Substitutions in a minibinder against a Maritimibacter META domain protein

The target was a META domain-containing protein from Maritimibacter sp.

Target sequence: MIRLSLTLAAATLALAACSGPAPVAPGANVLPAAESYQDQVWELELVDGAVFSARPVRATVEFSRNGYAFNGACNSRSGNYVLGSAGMLVMTPGEQTEVACADPADARFFALVDAVTELRVTRAGLSLMTADGREMAFRPYS

Starting minibinder: MSAEEYLYGILRRQAGRFGATEEDVRLFLEELFSMPNPPEKVEVDEDANIVLYDKDGNEERYSMEEIFELIREAA

All structures and outcomes described here were predicted by computation, and none was measured in a laboratory.

(1) Y6F/A48V/E60Q underperformed the starting design in silico. In the binder's first helix, F6 lay against target T92 and P93 as the tyrosine had, while V48 in the second strand reached target V90. Q60, however, gave up the glutamate's contacts with target M1 and R3, including a backbone hydrogen bond. The binder moved, and its L32 and P39 also left the target's N-terminus, which may have outweighed the new packing.

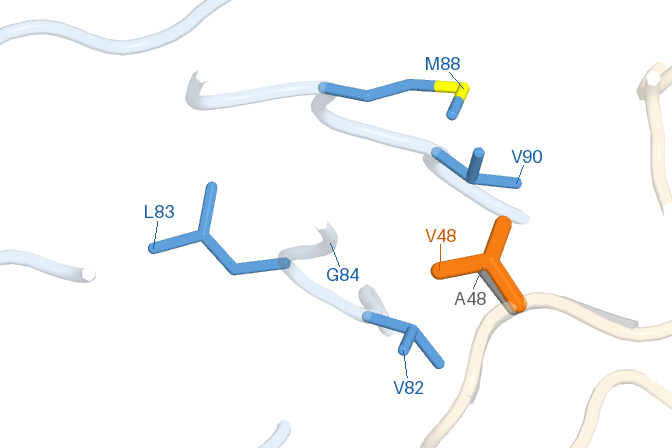
A48V near target V82, M88 and V90, with the old binder overlaid on the new pose, the old side chain gray, the new orange and target residues blue. Dashes in these pictures mark polar contacts in a single prediction; the description keeps to bonds found in a majority of the models.

(2) Q14Y/E60R/M64P produced a large predicted loss against the starting design. Y14 retained the glutamine's contacts and added target V90, but R60 no longer held target M1 or R3, and P64 lost V90. Proline cannot donate a backbone hydrogen bond and may have distorted the binder's third helix. In the altered pose, binder R17 also lost its salt bridge to target E118.

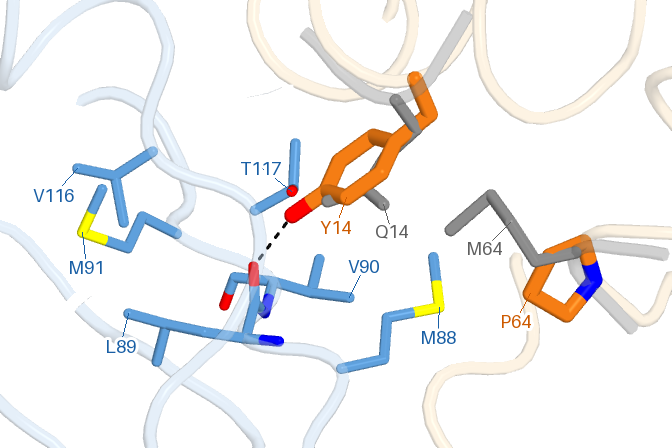
Q14Y and M64P with target M88, L89, V90 and T117.

(3) For Y6F/R13K/M64F the predicted effect was positive, and this candidate became the current lead. Binder R13 had formed a salt bridge with target D114 and touched M91 and A115, but sat close to the similarly charged R77. The shorter K13 kept only a hydrogen bond to the D114 backbone. F6 and F64 preserved their predecessors' contacts, F64 with target M88 and V90. Less repulsion or a better hydrophobic fit could explain the gain, although neither was tested alone.

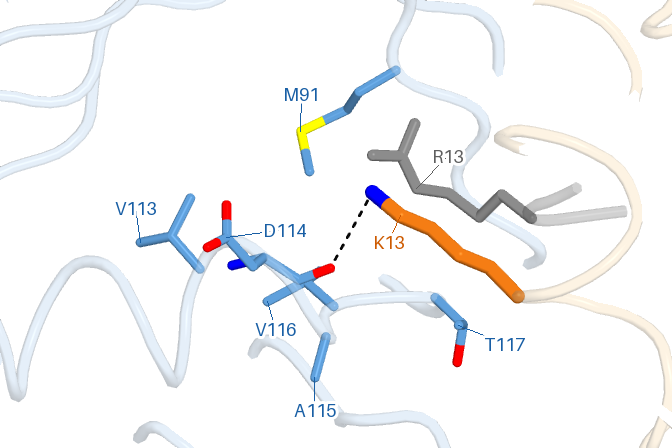
R13K beside target M91, D114 and A115.

(4) R17D/Y62E fell far below the current lead in silico, and no reliable binding arrangement was predicted. Binder R17 had rested on target M88 and paired with E118, while Y62 in the third strand had contacted target I2 and R3. An aspartate near E118 could be repelled, and glutamate would replace the tyrosine's aromatic surface with a charge, but these explanations could not be checked without a dependable structure.

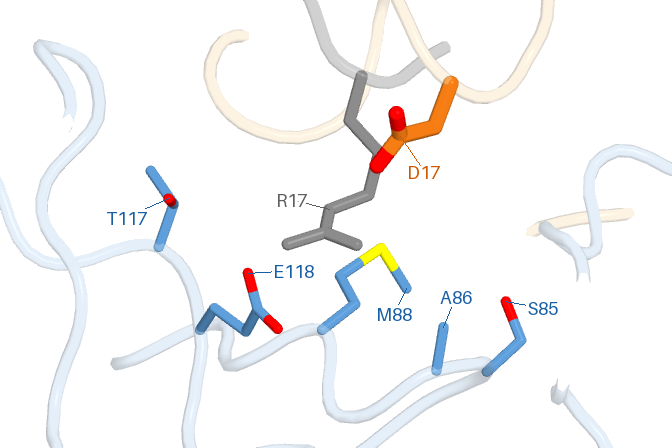
R17D with target M88, T117 and E118.

(5) A predicted loss followed V44M/E46D/L52F. In the binder's first strand, M44 kept target V90 and exchanged T92 for V82, while D46 only grazed the target. F52 met target L4 where leucine had met M1. The larger side chains may have displaced the binder's sheet, since the pose changed, binder F6 left target P93 and binder Y62 lost its hydrogen bond to the target R3 backbone.

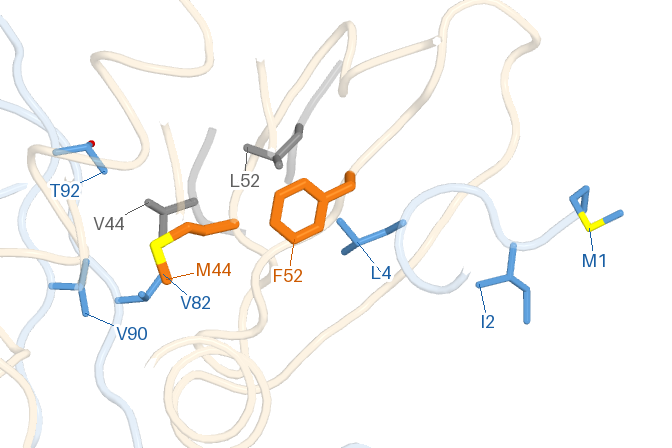
V44M and L52F with target M1, L4, V82, V90 and T92.

(6) Q14F/K41R outperformed the current lead in silico and replaced it. Binder Q14 had touched target M88 and T117 and hydrogen-bonded to the L89 backbone. F14 gave up that bond but extended its packing to V90, placing a nonpolar ring on a largely hydrophobic strand. Neither residue at binder position 41 contacted the target consistently, so F14 was the likelier cause. The similar Y14 in candidate 2 may have been masked by its accompanying substitutions.

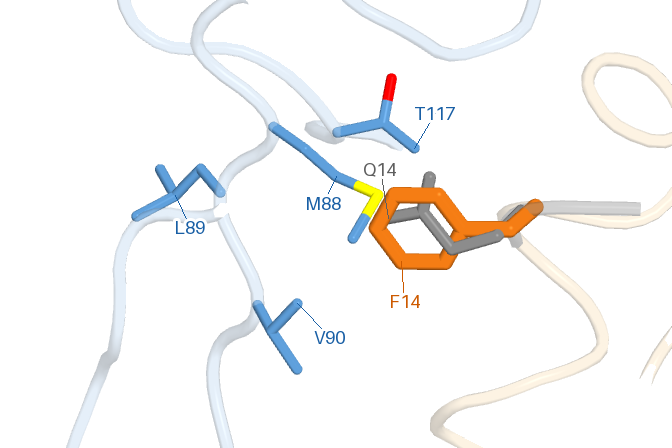
Q14F against target M88, L89, V90 and T117.

(7) With F6E/R17Q the predicted effect was about neutral, and the current lead was retained. E6 stayed on target P93 but lost T92, and Q17 gave up the arginine's contacts with M88 and E118. As the binder repositioned, its K13 picked up target A115, T117 and the V116 backbone, perhaps in compensation. The salt bridge to E118 thus appeared dispensable, suggesting that its removal alone did not explain candidate 4.

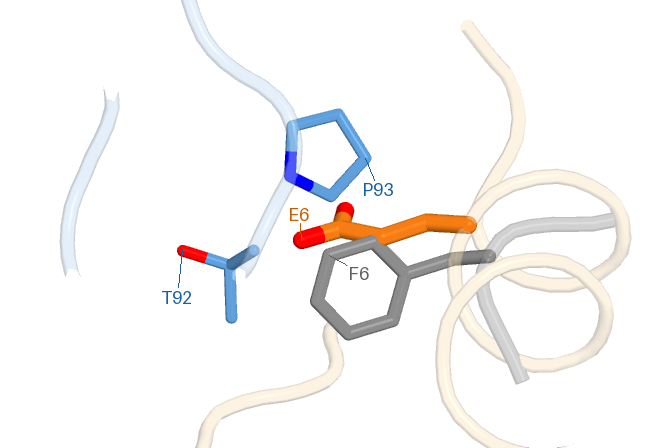
F6E next to target T92 and P93.

(8) K13H/Y53I underperformed by a wide margin in silico. H13 maintained the hydrogen bond to the target D114 backbone and also leaned on that residue, while I53 lost only a marginal contact with target M1. The pose moved and binder F18 left target M88, although binder R12 regained a salt bridge to D114. These contacts did not account for so large a loss.

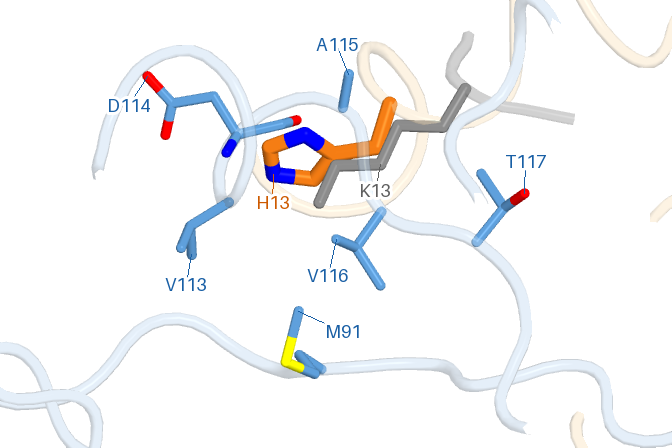
K13H with target D114, A115 and T117.

(9) The predicted effect of M1S/F14A was strongly negative. Binder M1 had only brushed target P93, whereas F14 had covered M88, V90 and T117. Neither replacement made a lasting contact, and the binder moved. Alanine was probably too small to span this surface, consistent with a major role for the ring at position 14.

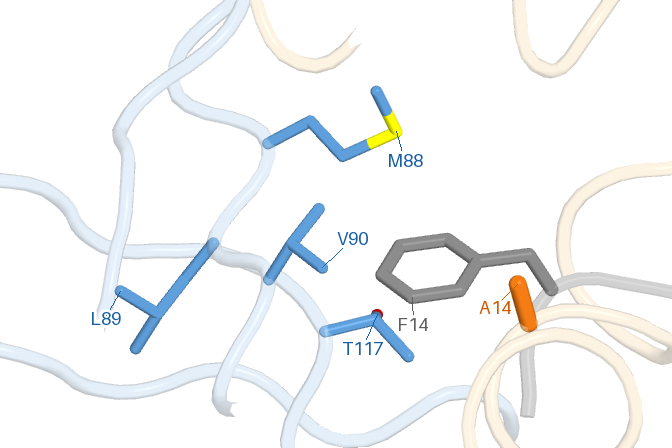
F14A opposite target M88, V90 and T117.

(10) F18M/E73K gave a predicted loss. M18, in the binder's first helix, did not reproduce the phenylalanine's contact with target M88, and position 73 made no stable contact with either charge. In the new pose, binder F14 slipped off target V90 and binder R17 left M88 while gaining a hydrogen bond to T117. Poorer coverage of the hydrophobic strand was a plausible cause.

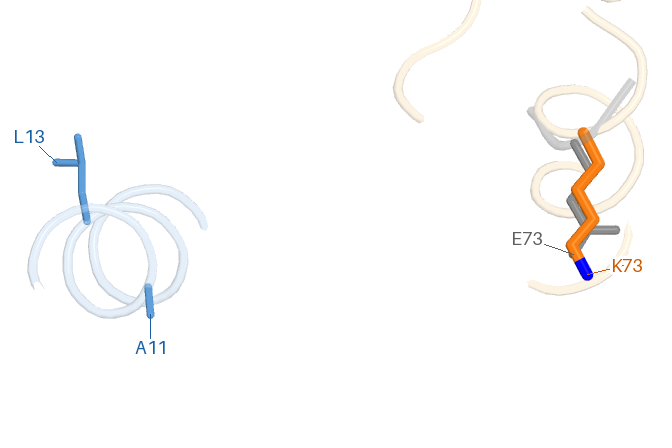
E73K with target A11 and L13.

(11) F28Y/L70F performed about level with the current lead in silico and was not carried forward. Y28, in the binder's second helix, kept target L6 but lost I2, and F70 lost the leucine's contact with target L13. The pose also changed, so the neutral result suggested that these particular contacts with the target's N-terminal segment contributed little.

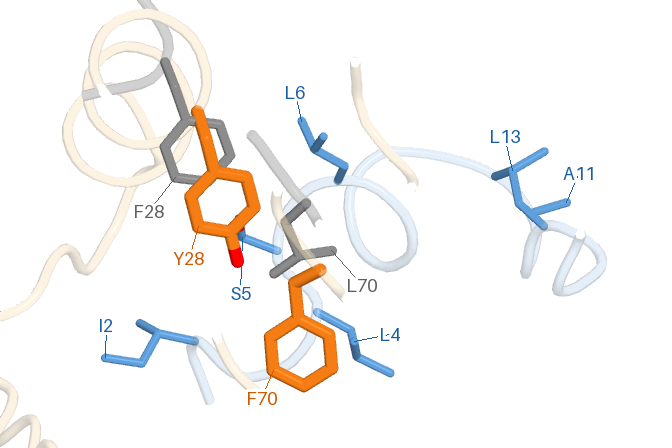
F28Y and L70F with target I2, L6 and L13.

(12) G9E/A48V/E59P brought a predicted gain and became the current lead. E9 reached target P93, which glycine had not, and glutamate generally favors a helix more than glycine does. V48 turned a glancing contact with target M88 into packing, while P59 lost a marginal one with target M1. The binder resettled with K13 and R17 on target T117, and with R17 and F18 off M88. Because A48V had also appeared in the losing candidate 1, any benefit from it seemed to depend on context.

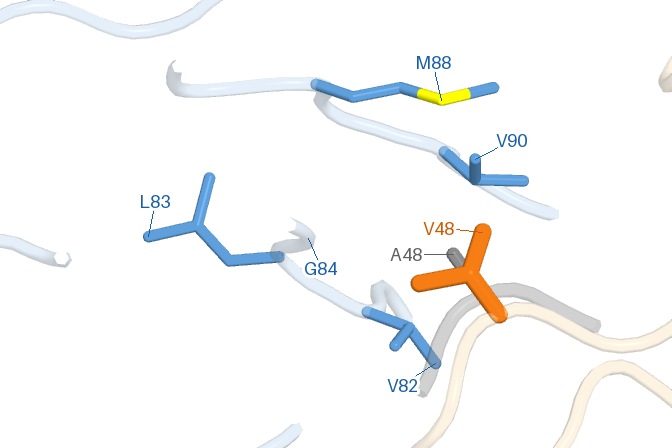
A48V beside target V82, M88 and V90.

(13) For E46G/F64I/L70I the predicted loss was large. Binder F64 had packed against target M88 and V90, which the smaller I64 scarcely reached. G46 remained peripheral to target V82, and I70 gained target L8. Binder I10 also left target T92, and binder K13 left D114 and T117. Reduced coverage at position 64 was a reasonable explanation, although the glycine could also have loosened its loop.

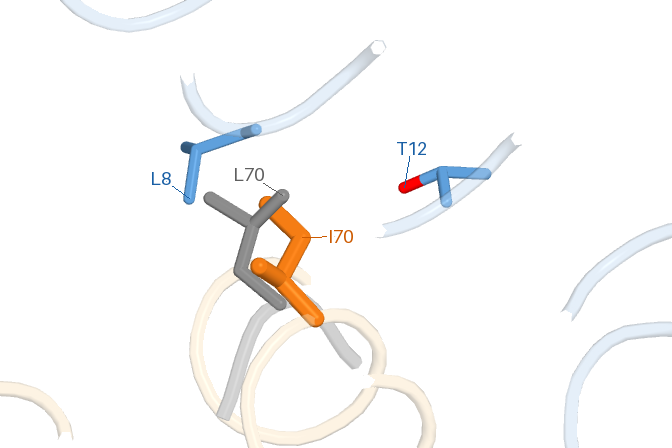
L70I near target L8 and T12, with the old binder overlaid on the new pose.

(14) E9F/D45G/E66L substantially underperformed the current lead in silico. F9 touched target P93 as glutamate had, G45 stayed at the edge of V82, and L66 added contacts with target A11 and L15. Binder I10 moved from target P93 to V90. The contacts offered no clear reason for the loss, though glycine may have destabilized the end of the binder's first strand.

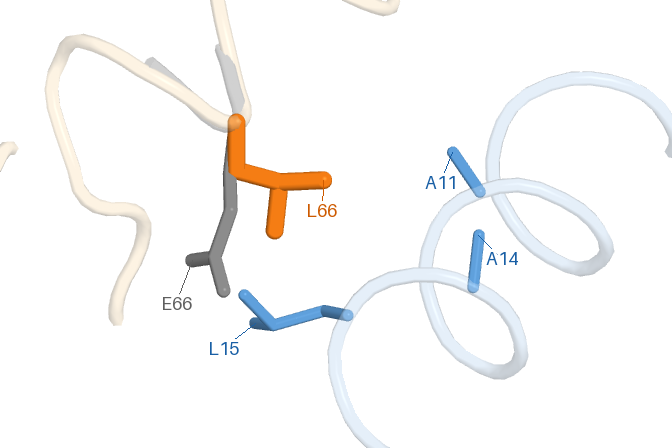
E66L with target A11, A14 and L15.

(15) F6T/R17I yielded neither a clear predicted gain nor a loss, leaving the current lead in place. T6 kept target P93 but not T92, and I17 replaced a hydrogen bond to T117 with packing against T117 and A131. The pose adjusted, with binder K13 losing its backbone hydrogen bond to target D114 and binder R12 forming a salt bridge there. As in candidate 7, positions 6 and 17 tolerated a joint change in chemistry.

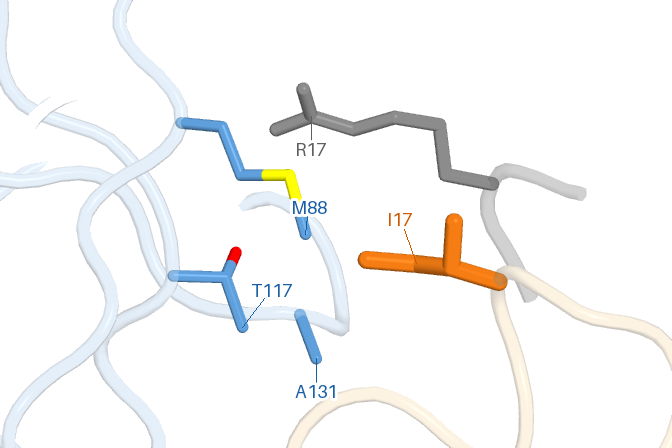
R17I with target M88, T117 and A131.

(16) M1P/I10N/F14M had a markedly negative predicted effect. P1 lost target P93, the polar N10 no longer packed on T92 or P93, and M14 kept M88 and T117 but missed V90. The binder shifted, and its F6 and E9 also came away from P93. The first helix had apparently lost much of its nonpolar footing, which a restored salt bridge from binder R17 to target E118 did not offset.

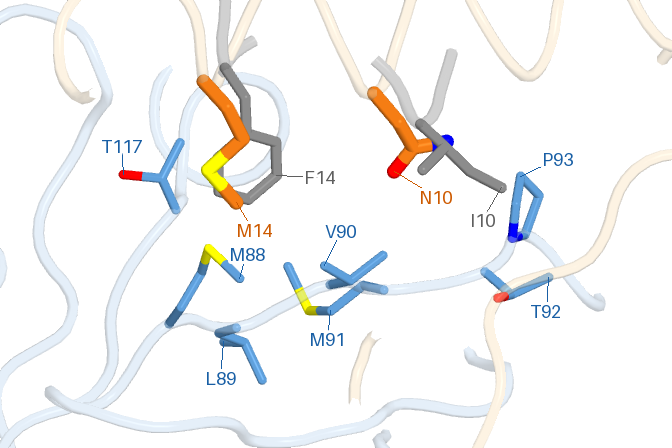
F14M and I10N along target M88, V90, T92 and P93.

Candidate 12 was the best design overall, carrying Y6F/G9E/R13K/Q14F/K41R/A48V/E59P/M64F. It far outperformed the starting design in silico, and its interface was predicted with confidence.

Final minibinder: MSAEEFLYEILRKFAGRFGATEEDVRLFLEELFSMPNPPERVEVDEDVNIVLYDKDGNPERYSFEEIFELIREAA

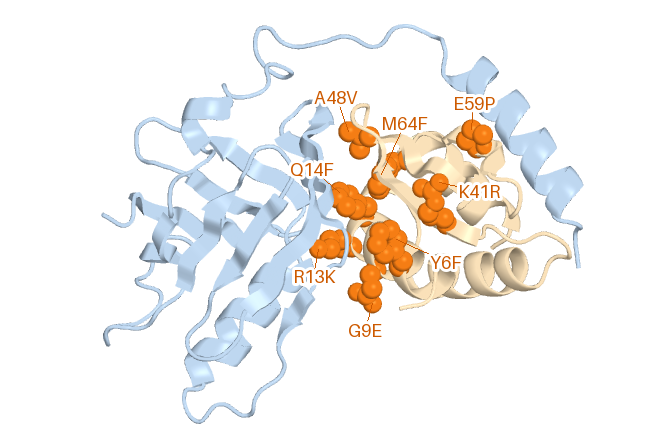
The final complex, with the target pale blue, the binder pale orange and side chains that differ from the start as orange spheres.

The predictions favored a binder that covered the target's M88, V90, T92 and P93 with mostly nonpolar side chains. Phenylalanines at binder positions 14 and 64 shared M88 and V90, supported by valines at 44 and 48, while I10 and F6 lay over T92 and P93 and E9 adjoined P93. At the polar edge, binder K13 engaged the target D114 backbone and R17 engaged T117. Positions 6 and 17 appeared more permissive, and extra contacts with target L8, A11 or L15 did not accompany any gain.

The predictions disfavored candidates with smaller residues in place of F14 or F64, asparagine at binder position 10, histidine at 13, aspartate at 17, proline within the third helix, or glycine at 45 or 46. Since every candidate combined substitutions, these preferences remain inferences, and the best supported is for large hydrophobic side chains over target M88 and V90.